The target is chemosensory protein 1 from bees (Anthophila), a member of a family of small, soluble carriers of hydrophobic molecules.

Target sequence: MRHNYIVILILSLLTWTYAEELYSDKYDYVNIDEILANDRLRNQYYDCFIDAGSCLTPDSVFFKSHITEAFQTQCKKCTEIQKQNLDKLAEWFTTNEPEKWNHFVEIMIKKKDEGA

Starting 93-residue minibinder: NKAKEELEKLIEEASERREELAELEEELSGLPIGPNARAVKRIRRLVRIYRRQIDNQEGINLSLAAFLRDHLQGIIETAEALKEELEAILAAN

In silico complex, binder last:
């Protein structure tokens, strides 16, 4: 009995349209574990994300442009690799540098209020 | 004072959401969800991450506590949507 699938199909088409806006996967090859493990590299990305330093690489510019929205929306527009990377970022900072994590979150809250 | 009481209330609300999320994670673990195992593992990681932040009350202010409460609510809604999707698949078979 599949006669009631017409309504489900219509709803699926509507939700499919909204679900198509994933972030680009252009920089999914970047290895977040290597960035987090290197103190100098990690600090360069952190400073870029909080506007305390320049974004020195094209991937950091890309990640900065999306990280606030990604974090605040539970990464609903992320690729699977991007979801893993955001979770790894959160886990690393909450474990190892919680004061920097709290500061980053405060910056993200302010950016949301300014028009996210 | 009042600010300390409000902070404690917000932290308690966040802890309630963490507990609700842990219950949802356990319910998801009971489903035969091979293709969705990655999503369940992500929910478990998020529960671990934010339980650690709740347990460490030092350095949490009102803004962070309210954010944590609301962020966990968003994660709960994601987990509930996943649960509904899996249950619908099971019912269709």
């Amino acid at each position: 009995m599949r006669h009631n699938y017409i309504v489900i199909l219509i709803l699926s088409l509507l939700t499919w349209t909204y679900a198509e806006e994933l972030y680009s996967d252009k920089y999914d090859y970047v290895n977040i574990d290597e960035i987090l493990a290197n103190d100098r590299l990690r600090n360069q990305y952190y400073d870029c994300f909080i506007d305390a330093g320049s974004c020195l690489t094209p991937d950091s510019v890309f990640f900065k442009s999306h990280i606030t929205e990604a974090f605040q929306t539970q990464c609903k527009k992320c690729t699977e690799i991007q979801k893993q990377n955001l979770d790894k970022l959160a886990e690393w900072f909450t474990t190892n540098e919680p004061e920097k994590w709290n500061h980053f979150v405060e910056i993200m809250i302010k950016k949301k209020d300014e028009g996210a | 004072n009042k600010a300390k009481e409000e902070l404690e209330k917000l932290i308690e609300e966040a802890s309630e959401r963490r507990e609700e999320l842990a219950e949802l994670e356990e319910e998801l673990s009971g489903l035969p969800i091979g293709p969705n195992a990655r999503a369940v593992k992500r929910i478990r990681r998020l529960v671990r991450i934010y339980r650690r932040q709740i347990d460490n009350q030092e350095g949490i202010n009102l803004s962070l506590a309210a954010f944590l409460r609301d962020h966990l609510q968003g994660i709960i809604e994601t987990a509930e949507a996943l649960k509904e999707e899996l249950e619908a698949i099971l019912a269709a078979n």

The site is a mostly helical surface between target F71 and D113, mixing charged, polar and hydrophobic side chains, with Q74 and C75 in a loop. All structures and outcomes here are computed predictions, not laboratory measurements. Mutations always refer to the binder and are made on the parent sequence, the best design so far.

## Variant 1

N61Y changes a loop and F67M changes helix 3 of the starting design, which has no reliable placement on the target. The variant scores below the parent sequence. It also lacks a dependable pose, so contacts cannot explain the difference.

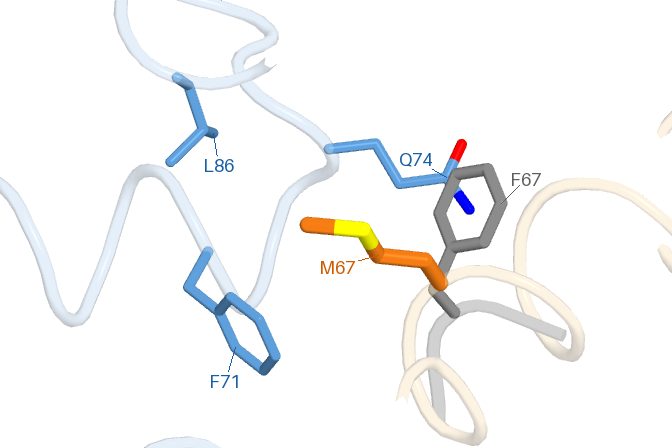
F67M near target F71, Q74 and L86, with the old side chain gray, the new one orange and target residues blue. Throughout, dashed lines are the polar contacts of just the one model drawn; only those that persist from model to model count as bonds in the text.

## Variant 2

I49Y in helix 2 and L64F in helix 3 put aromatic rings in place of aliphatic residues with unknown contacts. Predicted affinity decreases. Docking remains uncertain, leaving the cause open.

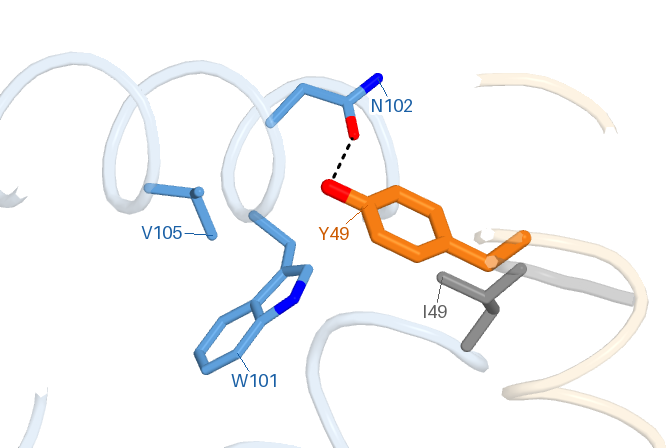
I49Y with target W101, N102 and V105.

## Variant 3

L64M and H71Q alter two helix 3 residues that have no established partners. By the model, this variant is far more likely to bind, and it becomes the parent sequence. A defined pose emerges: binder M64 rests against target V105 and I109, while binder Q71 makes a backbone hydrogen bond to target Q74. Flexible methionine plausibly suits that hydrophobic patch, but neither mutation can be credited alone.

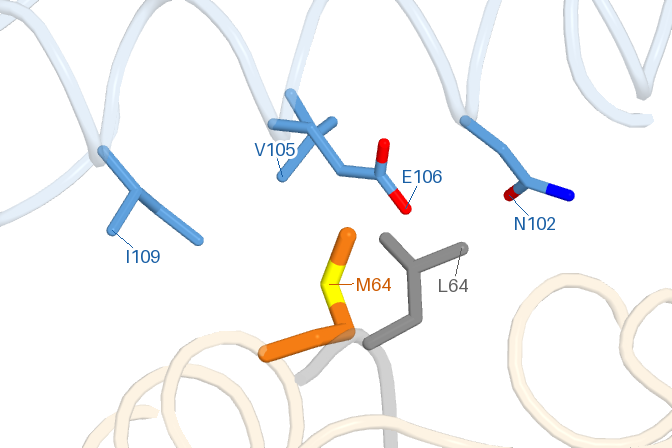
L64M with target N102, V105, E106 and I109.

## Variant 4

R42D reverses a helix 2 charge that pairs with target D87 and lies against target K83. On the same helix, Q53V removes an amide hydrogen-bonded to target W101. The pair is predicted to be severely damaging. The binder no longer docks reliably, perhaps because two polar links disappear together.

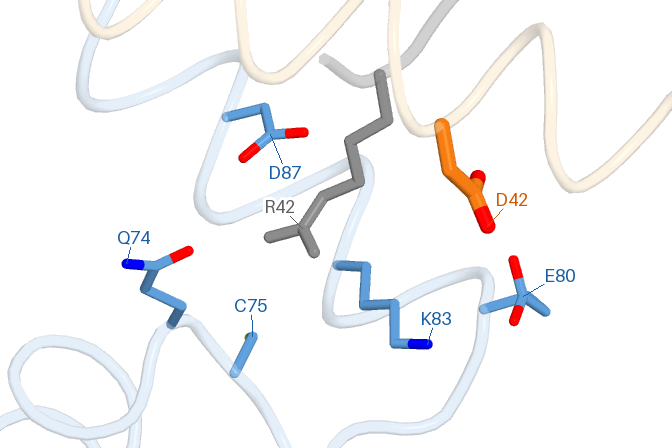
R42D, overlaid on the parent pose, with target Q74, C75, E80, K83 and D87.

## Variant 5

R45F, L46D, R48K and R52M all fall in helix 2. Binder R45 touches target D87, which L46 only grazes. Binder R48 and R52 form salt bridges with target E91, and R52 also reaches target T94 and T95. Predicted affinity decreases sharply. No dependable pose survives, and making this helix less positive probably suits the acidic surface poorly.

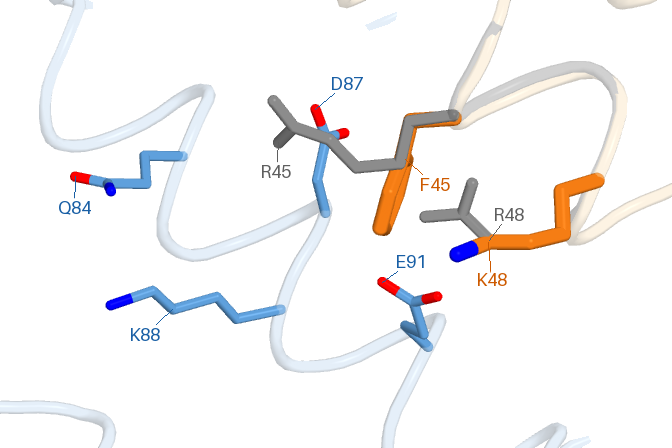
R45F and R48K, overlaid on the parent pose, with target Q84, D87, K88 and E91.

## Variant 6

R45K and L46F replace two neighbours of target D87, the first in close contact and the second marginal. The variant scores far below the parent sequence. Its placement becomes uncertain although charge is conserved, suggesting a problem of shape or bulk.

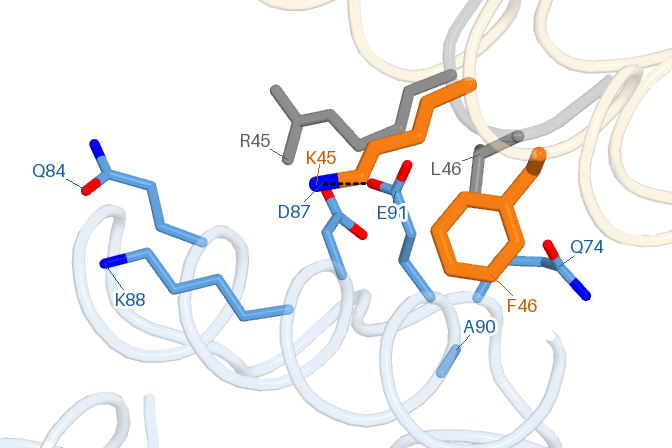
R45K and L46F with target Q74, Q84, D87, K88, A90 and E91.

## Variant 7

R42H and R52T remove arginines paired with target D87 and E91. I49Y enlarges a residue nestled among target D87, A90 and E91, and I75H changes one that brushes target Q74. The model makes this variant much less likely to bind. It has no settled pose, possibly through lost salt bridges and crowding by tyrosine.

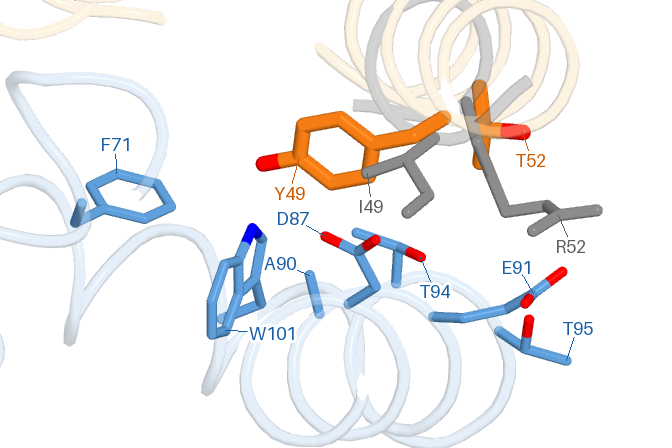
I49Y and R52T, overlaid on the parent pose, with target F71, D87, A90, E91, T94, T95 and W101.

## Variant 8

R42D, Q53M, Q57R and G74D replace residues that meet target K83 and D87, W101, N102 and, faintly, Q74, respectively. The combination is predicted to be damaging. In a shifted pose, binder D42 pairs with target K83 but approaches the like-charged E80. Binder M53 lies against target F71, W101 and V105, while R57 has no lasting partner. The new contacts apparently fail to offset losses at target E91 and T95.

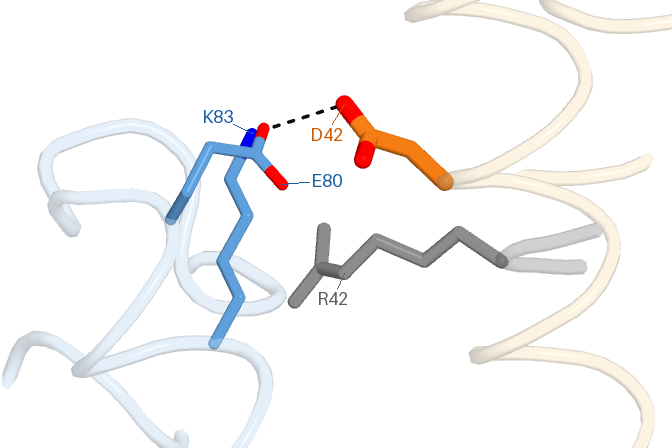
R42D in the variant's pose, with target E80 and K83.

## Variant 9

I49N makes the residue against target D87, A90 and E91 polar, and M64F replaces the methionine on target V105 and I109. Predicted affinity decreases greatly. Binder N49 keeps only target E91, F64 trades target I109 for N102, and binder R52 loses its salt bridge. Poorer hydrophobic fit at either position could be responsible.

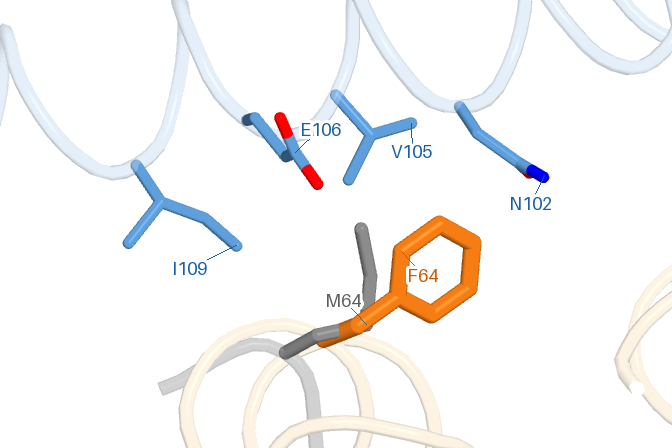
M64F with target N102, V105, E106 and I109.

## Variant 10

R45K changes an arginine resting on target D87, and S63I a helix 3 serine that skims target I109. Together they are predicted to be highly damaging. No trustworthy pose remains to explain why. Both variants containing R45K lose their placement, but neither isolates it.

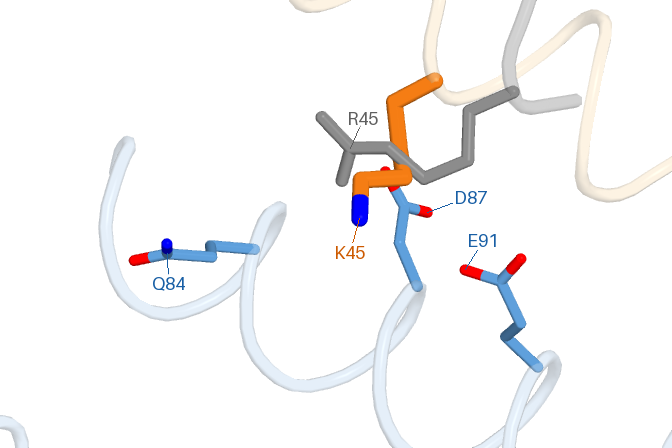
R45K, overlaid on the parent pose, with target Q84, D87 and E91.

## Variant 11

R38L replaces a helix 2 arginine with no stable partner, and G74M a helix 3 glycine that hardly reaches target Q74. The variant scores above the parent sequence, and both mutations carry forward. Binder M74 now lies against target Q74, L38 grazes target E80, and R52 adds packing with target T95. Extra buried surface may explain the gain.

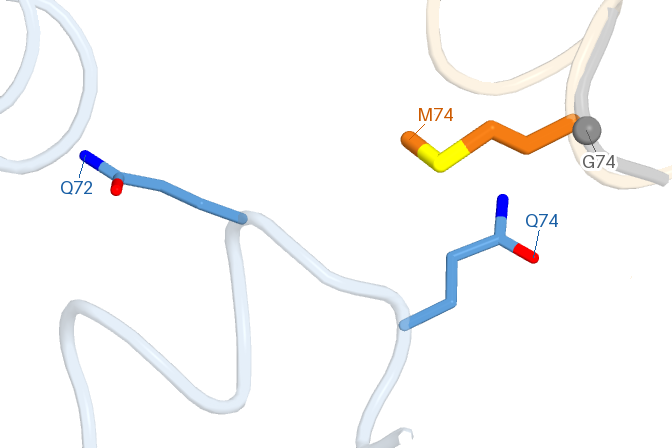
G74M with target Q72 and Q74.

## Variant 12

A37Q alters a helix 2 residue without lasting target contact, while S63K lengthens the serine at the edge of target I109. This variant is less likely to bind, by the model. Binder K63 gains a salt bridge with target D113, but M64 leaves target V105, and N56 and Q57 lose their links to target T94 and N102. Those losses may outweigh the new charge pair.

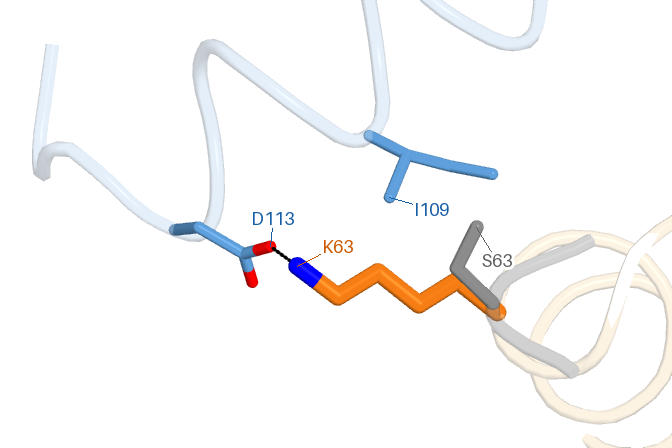
S63K with target I109 and D113.

## Variant 13

R45A removes an arginine that now forms a salt bridge with target D87, and I75T changes a light helix 3 contact with target Q74. The pair is predicted to be tolerated, scoring about level with the parent sequence, which is retained. Binder T75 and Y50 hydrogen-bond to target Q74, while A45 scarcely reaches target E91 and Q53 loses its bond to target W101. Gains and losses may cancel, so binder R45 seems dispensable in this setting.

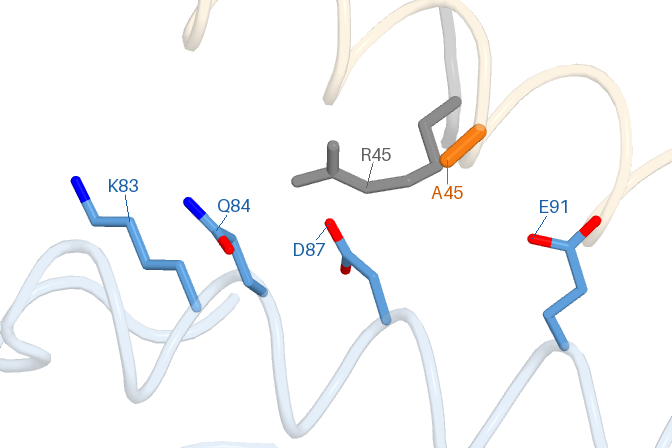
R45A with target K83, Q84, D87 and E91.

## Variant 14

R48Q neutralizes a partner of target E91, and Q71A shortens a residue hydrogen-bonded to target Q74 and the Q72 backbone. Predicted affinity decreases. Binder Q48 finds no steady partner, and A71 touches target Q74 without those bonds. Losing the salt bridge, the hydrogen bonds or both is the likely cost.

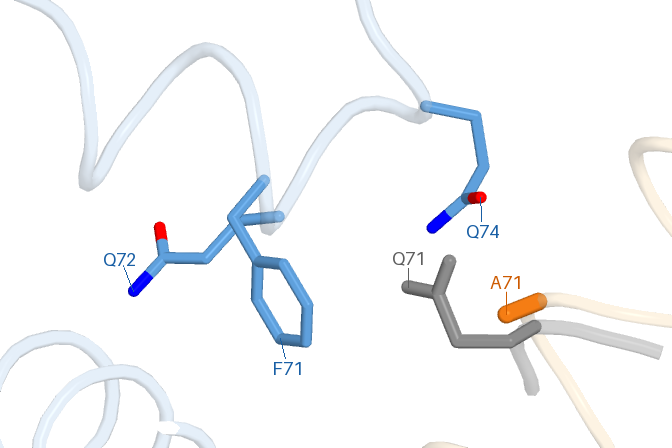
Q71A with target F71, Q72 and Q74.

## Variant 15

E25A in helix 1, I33T in a loop and N36Q in helix 2 change residues without persistent target contacts. S63K again replaces the serine bordering target I109. The set is predicted to be advantageous, and all four mutations enter the parent sequence. Only binder K63 engages the target, pairing with D113, this time without the losses seen in variant 12. That may explain the gain, although contacts do not reveal what the other mutations contribute.

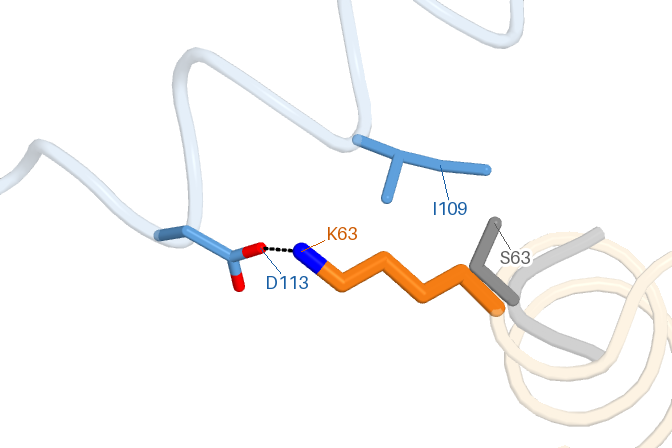
S63K beside target I109 and D113.

## Variant 16

R52G removes a side chain spanning target E91, T94 and T95, and Q53N shortens the partner of target W101. N56S trims a link to target T94 and P98, while M64N puts an amide at target V105 and I109. The variant scores far below the parent sequence. Binder G52 disengages, N53 moves to target T94, S56 only brushes target P98, and N64 keeps just target V105. The shorter side chains probably cannot cover the same surface.

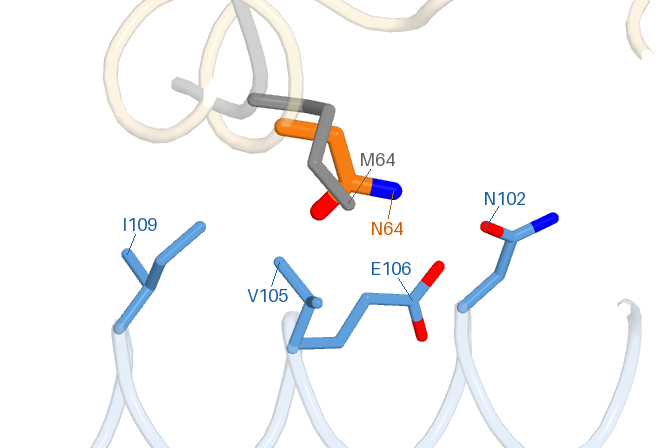
M64N with target N102, V105, E106 and I109.

## Variant 17

Q57L changes the loop contact with target N102, and K63E reverses the charge facing target D113. Q71D replaces the amide bonded to target Q72 and Q74, and I75Y enlarges a marginal neighbour of target Q74. Predicted affinity decreases steeply. The binder has no reliable placement, plausibly reflecting repulsion from target D113 and the loss of a hydrogen-bond donor.

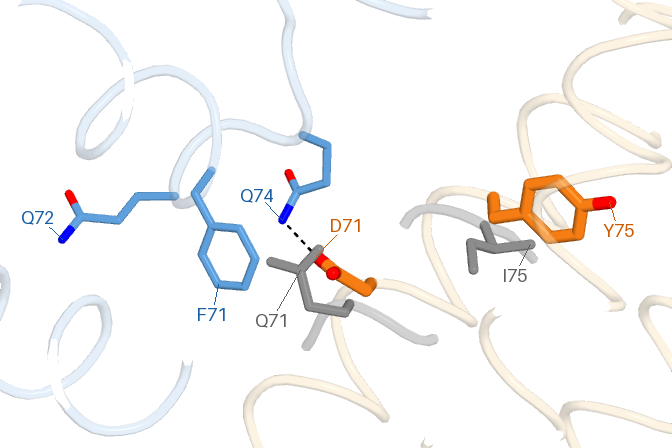
Q71D and I75Y with target F71, Q72 and Q74.

## What the predictions favor

The best design is variant 15, which carries E25A, I33T, N36Q, R38L, S63K, L64M, H71Q and G74M. It scores far above the start and has a confidently predicted interface.

Final sequence: NKAKEELEKLIEEASERREELAELAEELSGLPTGPQALAVKRIRRLVRIYRRQIDNQEGINLKMAAFLRDQLQMIIETAEALKEELEAILAAN

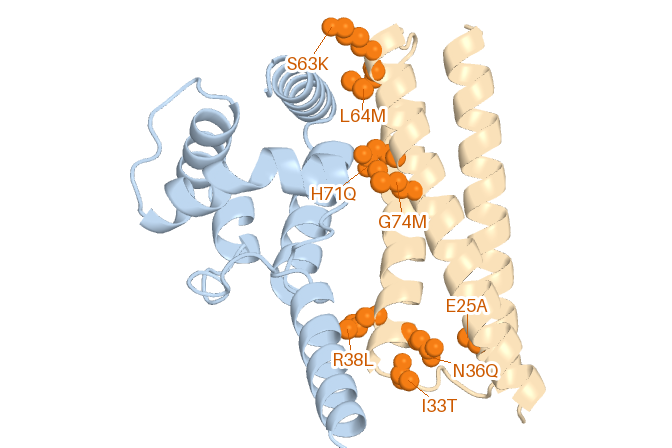
The final complex, with the target pale blue, the binder pale orange and side chains that differ from the start as orange spheres.

On binder helix 2, the predictions favor long, positive side chains facing the target's acids: R42 at target D87, and R48 and R52 at target E91. Aliphatic binder I49 sits between them against target A90. The binder amides Q53 and N56 hydrogen-bond to target W101 and the T94 backbone.

On helix 3, they favor hydrophobic binder M64 and F67 over target V105 and I109, with F67 also reaching target F71. Binder Q71 supplies hydrogen bonds to target Q72 and Q74, with M74 packing alongside. Binder K63 complements target D113, though it appears in both a higher-scoring and a lower-scoring variant.

The predictions disfavor acids facing target D87 or D113, removing several helix 2 arginines, and shortening the hydrogen-bonding side chains. Variants with aromatic rings or asparagine at binder positions 49 and 64, or lysine at 45, also score lower. Every variant combines mutations, so these preferences for individual positions remain inferences.